Substitutions in an antibody Fv against a MerR-type helix-turn-helix protein

The target is an HTH MerR-type domain-containing protein from Lachnospiraceae.

Target sequence: MKIKDVEKQVGISKANIRFYEEEGLIHPARNQENNYREYSESDVEQLREIKKLRLIGIPVQEIKDIYENRLRLYRKHYLTD

Starting Fv, numbered sequentially along each chain: VH: QVQLVQSGSELKKPGASVKVSCKASGYNVRLYYMHWVRQAPGQGLEWMGWIDMLTGKPTYADDFKGRFVFSLDTSVSTAYLQISSLKAEDTAVYYCARMGTGKLALYYWGQGTLVTVSS VL: DIVMTQSPLSLPVTPGEPASISCKSSQSWLKSLGLDNVLAWYLQKPGQSPQLLIYWASNRASGVPDRFSGSGSGTDFTLKISRVEAEDVGVYYCKQGLNPGAFGQGTKLEIK

The predicted pose of the binder on its target:
């Protein structure tokens, strides 16, 4: 899915989607033929989650910390068990 | 260090407009909302709403949907509160505030800007 | 909008005595996200900007004495001061930290 289609589907501007990528909240793949970003169903669902958290007033920095803590707990769980 | 520095006090006549500034420093303003809080003389704190410093989208509490406009200029890391058609009851101290990291609560406060509306 | 209701609105206290302030919200939401306890307490001392005392209902902000404690979740929250001191004079406000969030009316704590 291209960024233009994602913008329409989730209601987040292209500039803000790129900012979320820059801040590490999403990791879209690159198309090998044209180097455009391609967004998976997982990327789209994560953008929907980000939008919900933003609407209730959670700052971008706090969303980054939530996802960073989730990843740390996941890695810690697997590596110690 | 996070700092919020507001513009100086204002004396206005009814029907005029005022624009209060809140300059932020010590962090990336796009990562946080800027909140606005009013306190009329001898009264409690009133949450007016916030502006999303990333998108420029304001959110207003119900009592502040009208003559109150939040705006921003990210090139100077500044949020603005504009009040049009000033009334005597707009006389208040206006604060800007930002959440503390990991707190989801207003930890950093500007010094407040007194706006006085009298004829 | 969410309405936050504080009681009492006026709290005269003898130094060294405990104090308790109640804050009730008109609704509880965001429970599925674990955010129904995003409640803060603020103190505004005479002539000062407000200062954060408690966040996440029970966590003390930096530099806040341990005689201050907060509790609650959902719709009912409490701030307690185990032994009131003269520097505790001011107006106490609760506020839900997320959208929409409003301040309570304030509780004026005075030494009697």
């Amino acid at each position: 899915m291209k960024i233009k289609d994602v913008e329409k589907q989730v209601g987040i501007s292209k500039a803000n989607i790129r900012f979320y990528e820059e801040e590490g909240l999403i990791h879209p793949a690159r198309n090998q033929e044209n180097n455009y970003r391609e967004y998976s169903e997982s990327d789209v669902e994560q953008l929907r989650e980000i939008k919900k958290l933003r609407l209730i007033g959670i700052p971008v920095q706090e969303i980054k910390d939530i996802y960073e803590n989730r990843l740390r707990l996941y890695r810690k769980h697997y590596l110690t068990d | 260090q996070v700092q919020l520095v507001q513009s100086g006090s204002e004396l206005k006549k009814p029907g005029a407009s005022v624009k209060v500034s809140c300059k932020a420093s010590g962090y990336n303003v796009r990562l946080y909302y800027m909140h606005w809080v009013r306190q009329a003389p001898g009264q409690g704190l009133e949450w007016m709403g916030w502006i999303d410093m990333l998108t420029g989208k304001p959110t207003y509490a119900d009592d502040f949907k009208g003559r109150f406009v939040f705006s921003l200029d990210t090139s100077v890391s500044t949020a603005y509160l504009q009040i049009s058609s000033l009334k005597a009851e707009d006389t208040a101290v206006y604060y800007c505030a930002r959440m503390g990291t990991g707190k989801l609560a207003l930890y950093y406060w500007g010094q407040g800007t007194l706006v006085t509306v009298s004829s | 909008d969410i309405v936050m209701t504080q009681s009492p609105l006026s709290l005269p206290v003898t130094p060294g005595e405990p104090a308790s302030i109640s804050c009730k919200s008109s609704q509880s939401w965001l429970k599925s996200l674990g955010l129904d306890n995003v409640l803060a307490w603020y103190l505004q001392k005479p002539g000062q900007s407000p200062q954060l005392l408690i966040y996440w209902a029970s966590n003390r902000a930096s530099g806040v004495p341990d005689r201050f404690s907060g509790s609650g979740s959902g719709t009912d929250f409490t701030l307690k001061i185990s032994r009131v001191e003269a520097e505790d004079v001011g107006v106490y406000y609760c506020k839900q930290g997320l959208n929409p969030g409003a301040f309570g009316q304030g509780t004026k704590l005075e030494i009697k």

All structures and changes in binding described here are predicted, not measured.

1. The first variant has lysine in place of heavy-chain Arg30, a CDR-H1 residue that rests against target Phe19. It ranks better and becomes the working design. Lysine keeps both the positive charge and the Phe19 contact, so the contacts do not explain the gain.

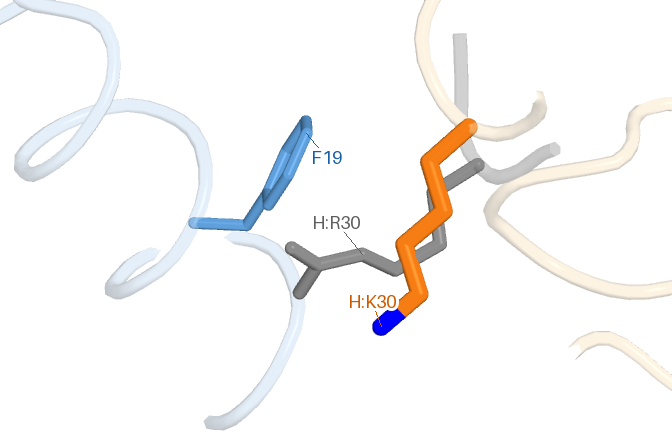
Lysine in place of heavy-chain Arg30 beside target Phe19, with the old side chain gray, the new one orange and target residues blue. The close-ups each come from a single predicted structure, whose polar contacts are dashed; a bond that most other predictions lack is treated as absent in the text.

2. Arginine goes in place of heavy-chain Leu31, and isoleucine in place of light-chain Leu98 in CDR-L3. Leu31 lies against target Phe19, Glu23, Val60 and Gln61, forming backbone hydrogen bonds with the last two, while Leu98 touches target Ile56. The variant ranks far worse. No reliable complex is predicted; a charge may suit the partly nonpolar Leu31 site poorly, but either substitution could be responsible.

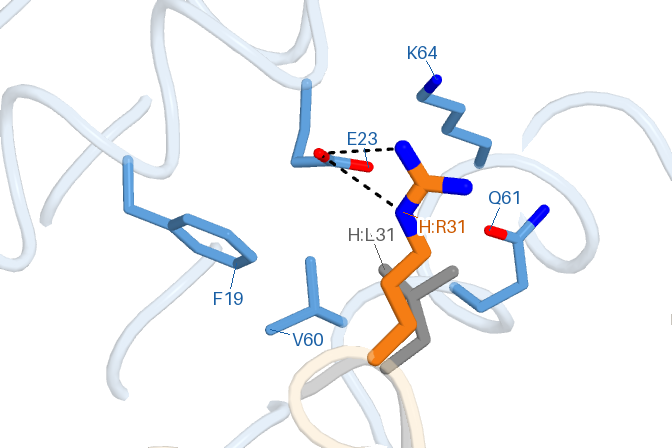
Arginine in place of heavy-chain Leu31, near target Phe19, Glu23, Val60 and Gln61.

3. This variant has isoleucine in place of heavy-chain Leu54 in CDR-H2 and proline in place of light-chain Gly34 in CDR-L1. Leu54 contacts target Asn16, Phe19 and Tyr20; Gly34 has no lasting partner. The pair is computed to be favorable and is carried forward. Ile54 trades Tyr20 for target Ala15, and Pro34 grazes target His77. Heavy-chain Asp52 gains a hydrogen bond to target Asn16 and light-chain Trp29 reaches target Ile56, while a few contacts lapse, including Leu31's side-on contact with Gln61. The branched isoleucine may seat CDR-H2 better against the target helix.

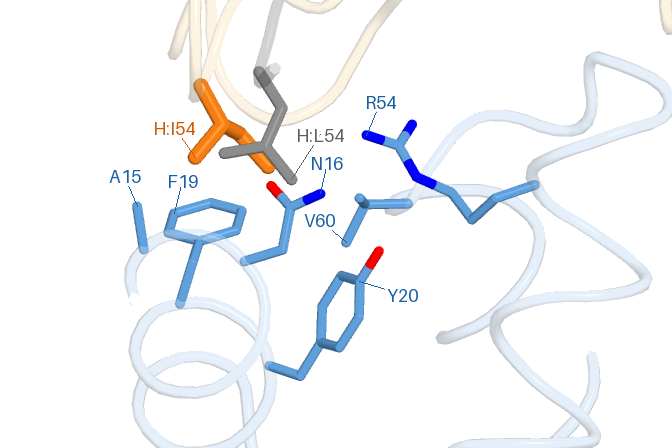
Isoleucine in place of heavy-chain Leu54, near target Ala15, Asn16, Phe19 and Tyr20.

4. Tyrosine is tried in place of heavy-chain Leu31, with isoleucine in place of heavy-chain Leu104 in CDR-H3. Leu31 sits on target Phe19, Glu23 and Val60, and Leu104 on target Ile58 and Glu62. The result is computed to be strongly unfavorable. Tyr31 hydrogen-bonds to Glu23 but loses the backbone bond to target Gln61, and Ile104 only brushes target Pro59 and Glu62. The new bond may not repay the lost one, though the two substitutions cannot be separated.

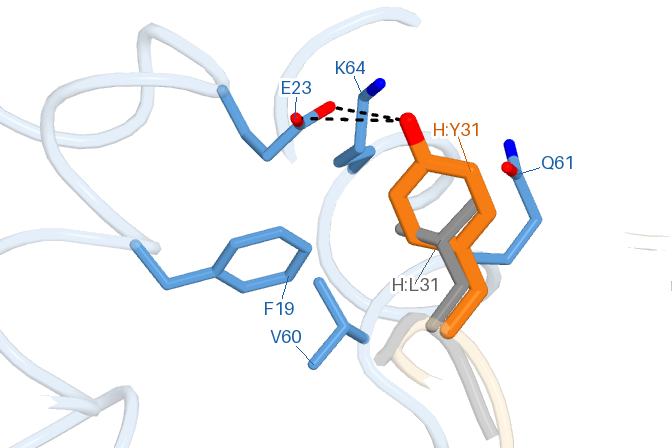
Tyrosine in place of heavy-chain Leu31, near target Phe19, Glu23, Val60 and Gln61.

5. Next come proline in place of heavy-chain Leu31, whose backbone pairs with target Val60 and Gln61, and leucine in place of light-chain Pro34, which grazes target His77. This variant ranks far worse. Its binding arrangement is uncertain. Proline lacks an amide hydrogen and restricts the backbone, making position 31 the likelier cause.

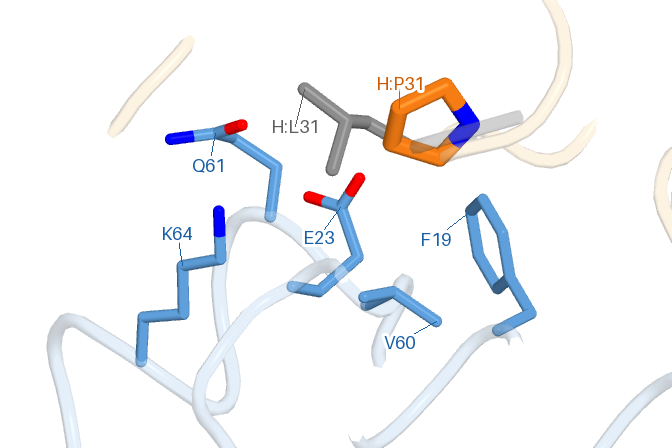
Proline in place of heavy-chain Leu31, near target Phe19, Val60 and Gln61.

6. Methionine stands in place of light-chain Asn99, a CDR-L3 residue that touches target Ile56 and shares a backbone hydrogen bond with it. The ranking is about the same, and Asn99 stays. Methionine preserves both interactions, suggesting that the backbone matters more here than side-chain polarity.

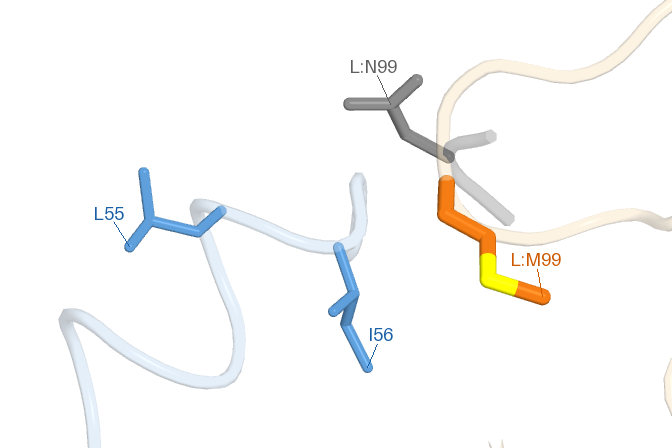
Methionine in place of light-chain Asn99, beside target Leu55 and Ile56.

7. Two reversions put arginine in place of heavy-chain Lys30, on target Phe19, and glycine in place of light-chain Pro34, near target His77. The variant ranks about level with the working design, which is kept. Arg30 adds a salt bridge to target Glu22, and Gly34 makes no persistent contact. Since heavy-chain Ile54 is now the only difference from the start, it appears sufficient for the predicted gain so far.

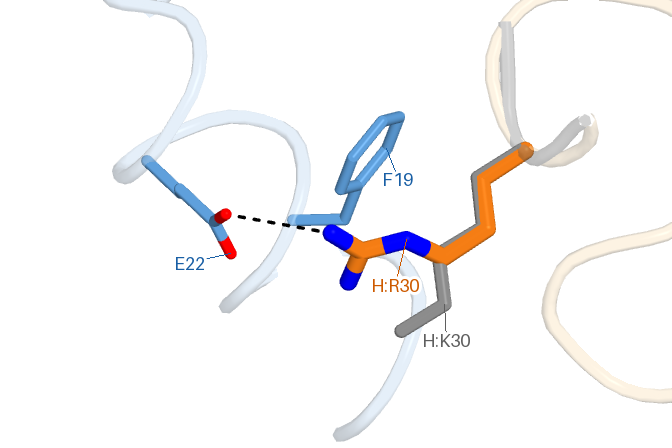
Arginine in place of heavy-chain Lys30, near target Phe19 and Glu22.

8. Phenylalanine goes in place of heavy-chain Leu31, on the target's Phe19, Glu23 and Val60 patch, and serine in place of heavy-chain Gly102, whose CDR-H3 backbone hydrogen-bonds to target Glu62. The pair is computed to be about neutral and is not adopted. Phe31 keeps the backbone bonds to target Val60 and Gln61, and Ser102 adds another bond to Glu62. Position 31 apparently accepts a larger nonpolar group when the backbone pairing survives.

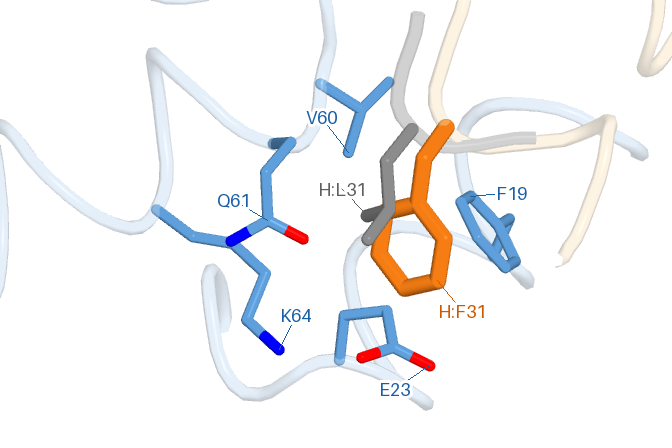
Phenylalanine in place of heavy-chain Leu31, near target Phe19, Glu23, Val60 and Gln61.

9. The substitutions are leucine in place of heavy-chain Gly102, bonded to target Glu62, and methionine in place of light-chain Trp29, which lies against target Ile56. Together they rank worse. Leu102 keeps its backbone bond and reaches target Asp65 and Leu73, and light-chain Leu33 gains target Tyr74 and Tyr78, but Met29 no longer holds Ile56. Losing the tryptophan contact or placing nonpolar bulk beside acidic residues could account for the decline.

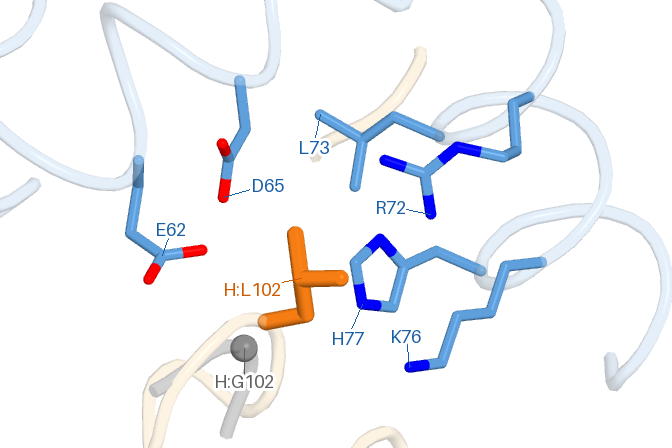
Leucine in place of heavy-chain Gly102, near target Glu62, Asp65 and Leu73.

10. In CDR-H3, valine is put in place of heavy-chain Thr101 and arginine in place of heavy-chain Leu104. Thr101 lightly touches target Glu62 and Asp65; Leu104 contacts target Ile58 and Glu62. This combination is computed to be highly unfavorable. The Fv cannot be placed with confidence, so explanations are tentative: valine removes a hydroxyl near two carboxylates, and arginine may be too long for its site.

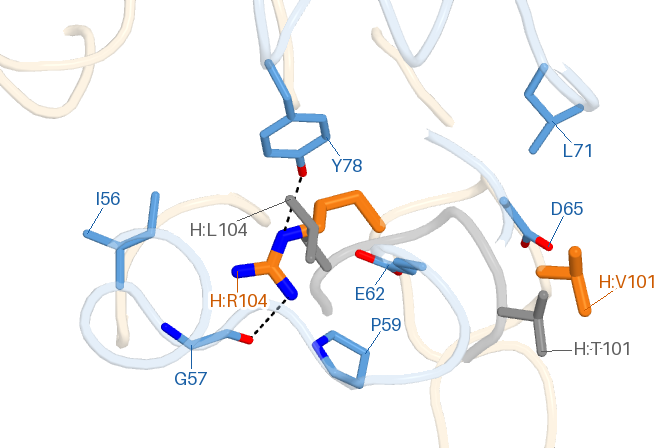
Valine in place of heavy-chain Thr101 and arginine in place of heavy-chain Leu104, near target Pro59, Glu62 and Asp65.

11. Isoleucine is tested in place of heavy-chain Met99, the CDR-H3 residue resting on target Pro59. It ranks worse. The Pro59 contact remains, and light-chain Asn99 regains a hydrogen bond to the backbone of target Leu55, so the contacts offer no explanation. Flexible methionine may simply fit the proline ring better.

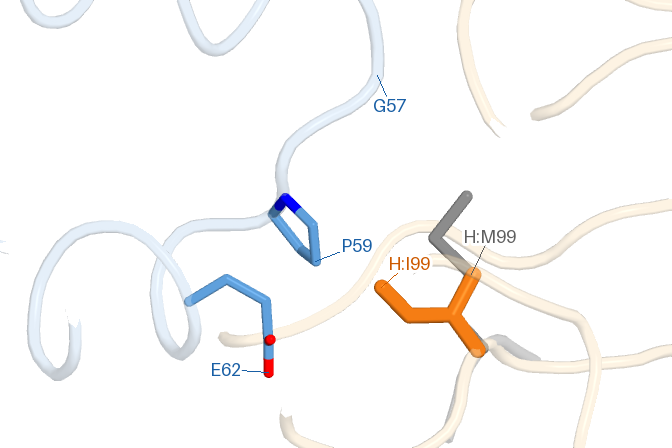
Isoleucine in place of heavy-chain Met99, near target Gly57, Pro59 and Glu62.

12. This variant carries tyrosine in place of heavy-chain Gly102, bonded to target Glu62, and phenylalanine in place of light-chain Leu33, which has no stable target contact. The change is computed to be unfavorable. Tyr102 keeps the backbone bond, touches target Leu73 and hydrogen-bonds to target Asp65, while Phe33 meets target Ile56, Ile58 and Tyr78. Added contact need not improve predicted binding; as in variant 9, bulk at position 102 may carry a cost.

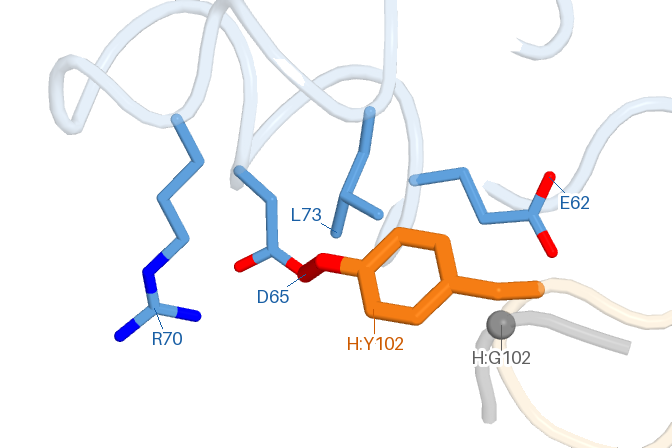
Tyrosine in place of heavy-chain Gly102, near target Glu62, Asp65 and Leu73.

13. Serine is introduced in place of both heavy-chain Thr55 and heavy-chain Leu104. Thr55, in CDR-H2, skims target Ser13, Ala15 and Asn16, while Leu104 lies on target Ile58 and Glu62. The variant ranks better and becomes the working design. Ser55 hydrogen-bonds to Asn16, and Ser104 keeps only a faint contact with Glu62. The new bond, reduced crowding in CDR-H3, or both may contribute.

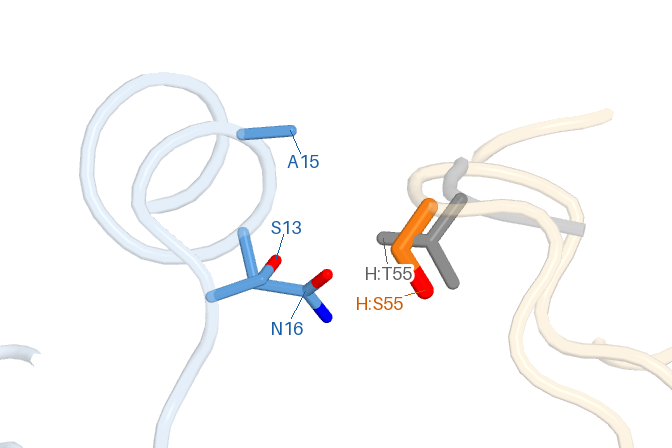
Serine in place of heavy-chain Thr55, near target Ser13, Ala15 and Asn16.

14. Tyrosine goes in place of heavy-chain Asp52, and glutamine in place of heavy-chain Gly102. Asp52 forms a salt bridge with target Arg54 and a hydrogen bond with target Asn16; Gly102 bonds to target Glu62. The pair ranks far worse. No dependable structure of the complex emerges. Exchanging a small, paired carboxylate for a bulky ring is a plausible cause, although Gln102 may share responsibility.

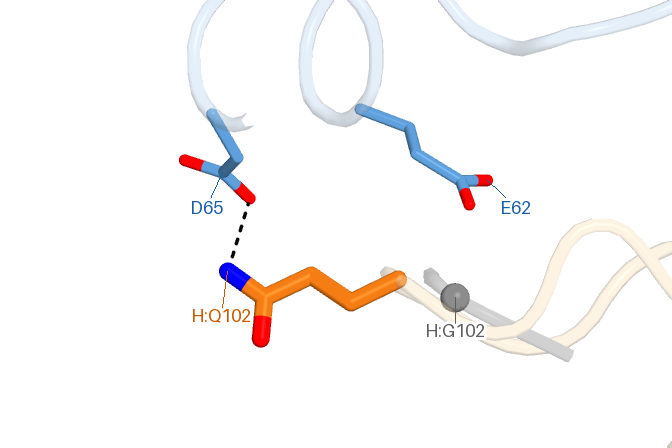
Glutamine in place of heavy-chain Gly102, near target Glu62 and Asp65.

15. Tryptophan is put in place of heavy-chain Lys30, on target Phe19, and valine in place of heavy-chain Leu31, on target Phe19, Glu23 and Val60. The outcome is computed to be strongly unfavorable. Trp30 retains Phe19, but Val31 loses Glu23 and the backbone bond to target Gln61, and heavy-chain Ser55 releases target Asn16. Valine may be too short, or branch too near the backbone; tryptophan's part is unresolved.

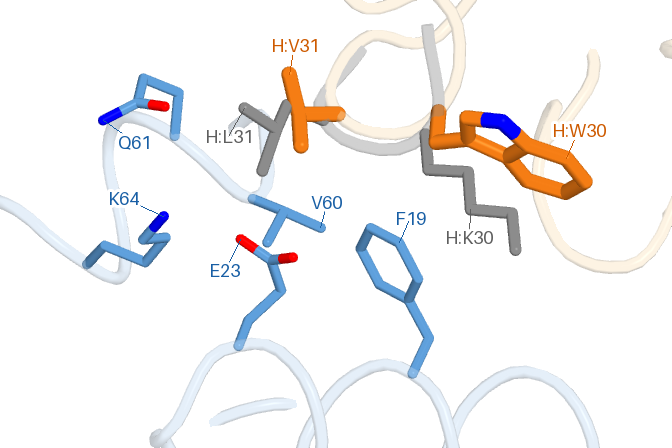
Valine in place of heavy-chain Leu31 and tryptophan in place of heavy-chain Lys30, near target Phe19, Val60 and Gln61.

16. Isoleucine alone goes in place of heavy-chain Leu31, which contacts target Phe19, Glu23 and Val60 and pairs with the Val60 and Gln61 backbone. It ranks far worse. Ile31 keeps only the Phe19 contact and the Val60 backbone bond. Heavy-chain Ser55 again releases target Asn16, and new bonds from heavy-chain Lys103 and Ser104 to target Glu62 do not compensate. Because leucine and isoleucine are isomers, shape is implicated: branching at the beta carbon probably disturbs the backbone pairing.

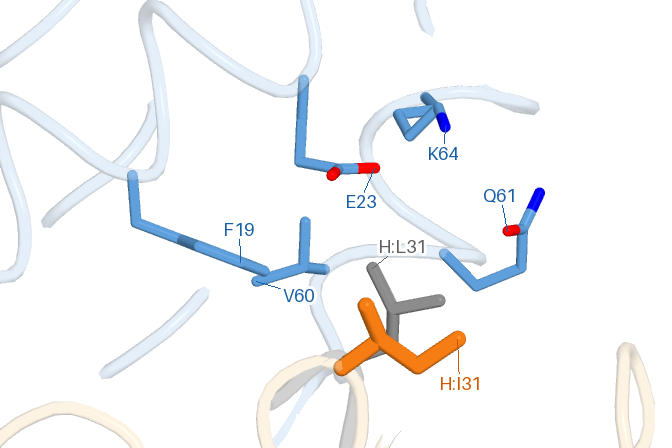
Isoleucine in place of heavy-chain Leu31, near target Phe19, Glu23, Val60 and Gln61.

The best design is variant 13, which ranks far better than the start and has a confidently predicted interface. It carries heavy-chain Lys30, Ile54, Ser55 and Ser104, and light-chain Pro34.

Final sequence: VH: QVQLVQSGSELKKPGASVKVSCKASGYNVKLYYMHWVRQAPGQGLEWMGWIDMISGKPTYADDFKGRFVFSLDTSVSTAYLQISSLKAEDTAVYYCARMGTGKSALYYWGQGTLVTVSS VL: DIVMTQSPLSLPVTPGEPASISCKSSQSWLKSLPLDNVLAWYLQKPGQSPQLLIYWASNRASGVPDRFSGSGSGTDFTLKISRVEAEDVGVYYCKQGLNPGAFGQGTKLEIK

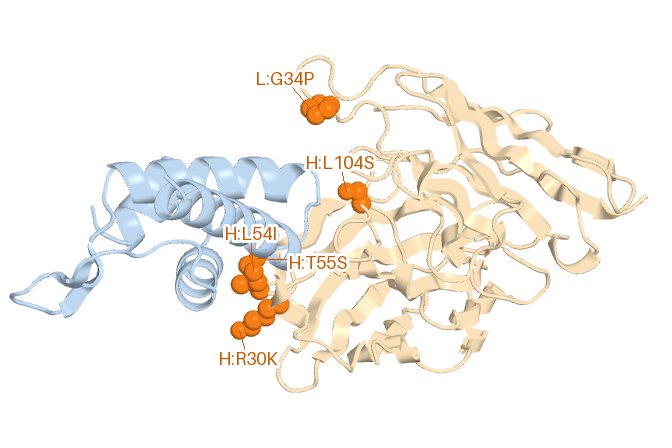
The final complex, with the target pale blue, the Fv pale orange and side chains that differ from the start as orange spheres.

Against this target, the predictions favor a nonpolar heavy-chain residue 31 that covers target Phe19 and Val60 while preserving backbone bonds to both Val60 and Gln61. Leucine serves, and phenylalanine appears tolerated. In heavy-chain CDR-H2, they favor isoleucine at 54 against target Ala15, Asn16 and Phe19, aspartate at 52 between target Arg54 and Asn16, and possibly serine at 55. The target loop from Ile56 to Pro59 is covered by nonpolar and aromatic side chains: heavy-chain Tyr32, Tyr33, Trp50 and Met99, and light-chain Trp29 and Leu98. Near target Glu62, small residues at heavy-chain positions 102 and 104 fare best.

The predictions most clearly disfavor isoleucine at heavy-chain positions 31 and 99. Evidence from paired substitutions also argues against valine, proline, arginine or tyrosine at heavy-chain 31, loss of heavy-chain Asp52, and large side chains at heavy-chain 102, even when these add contacts.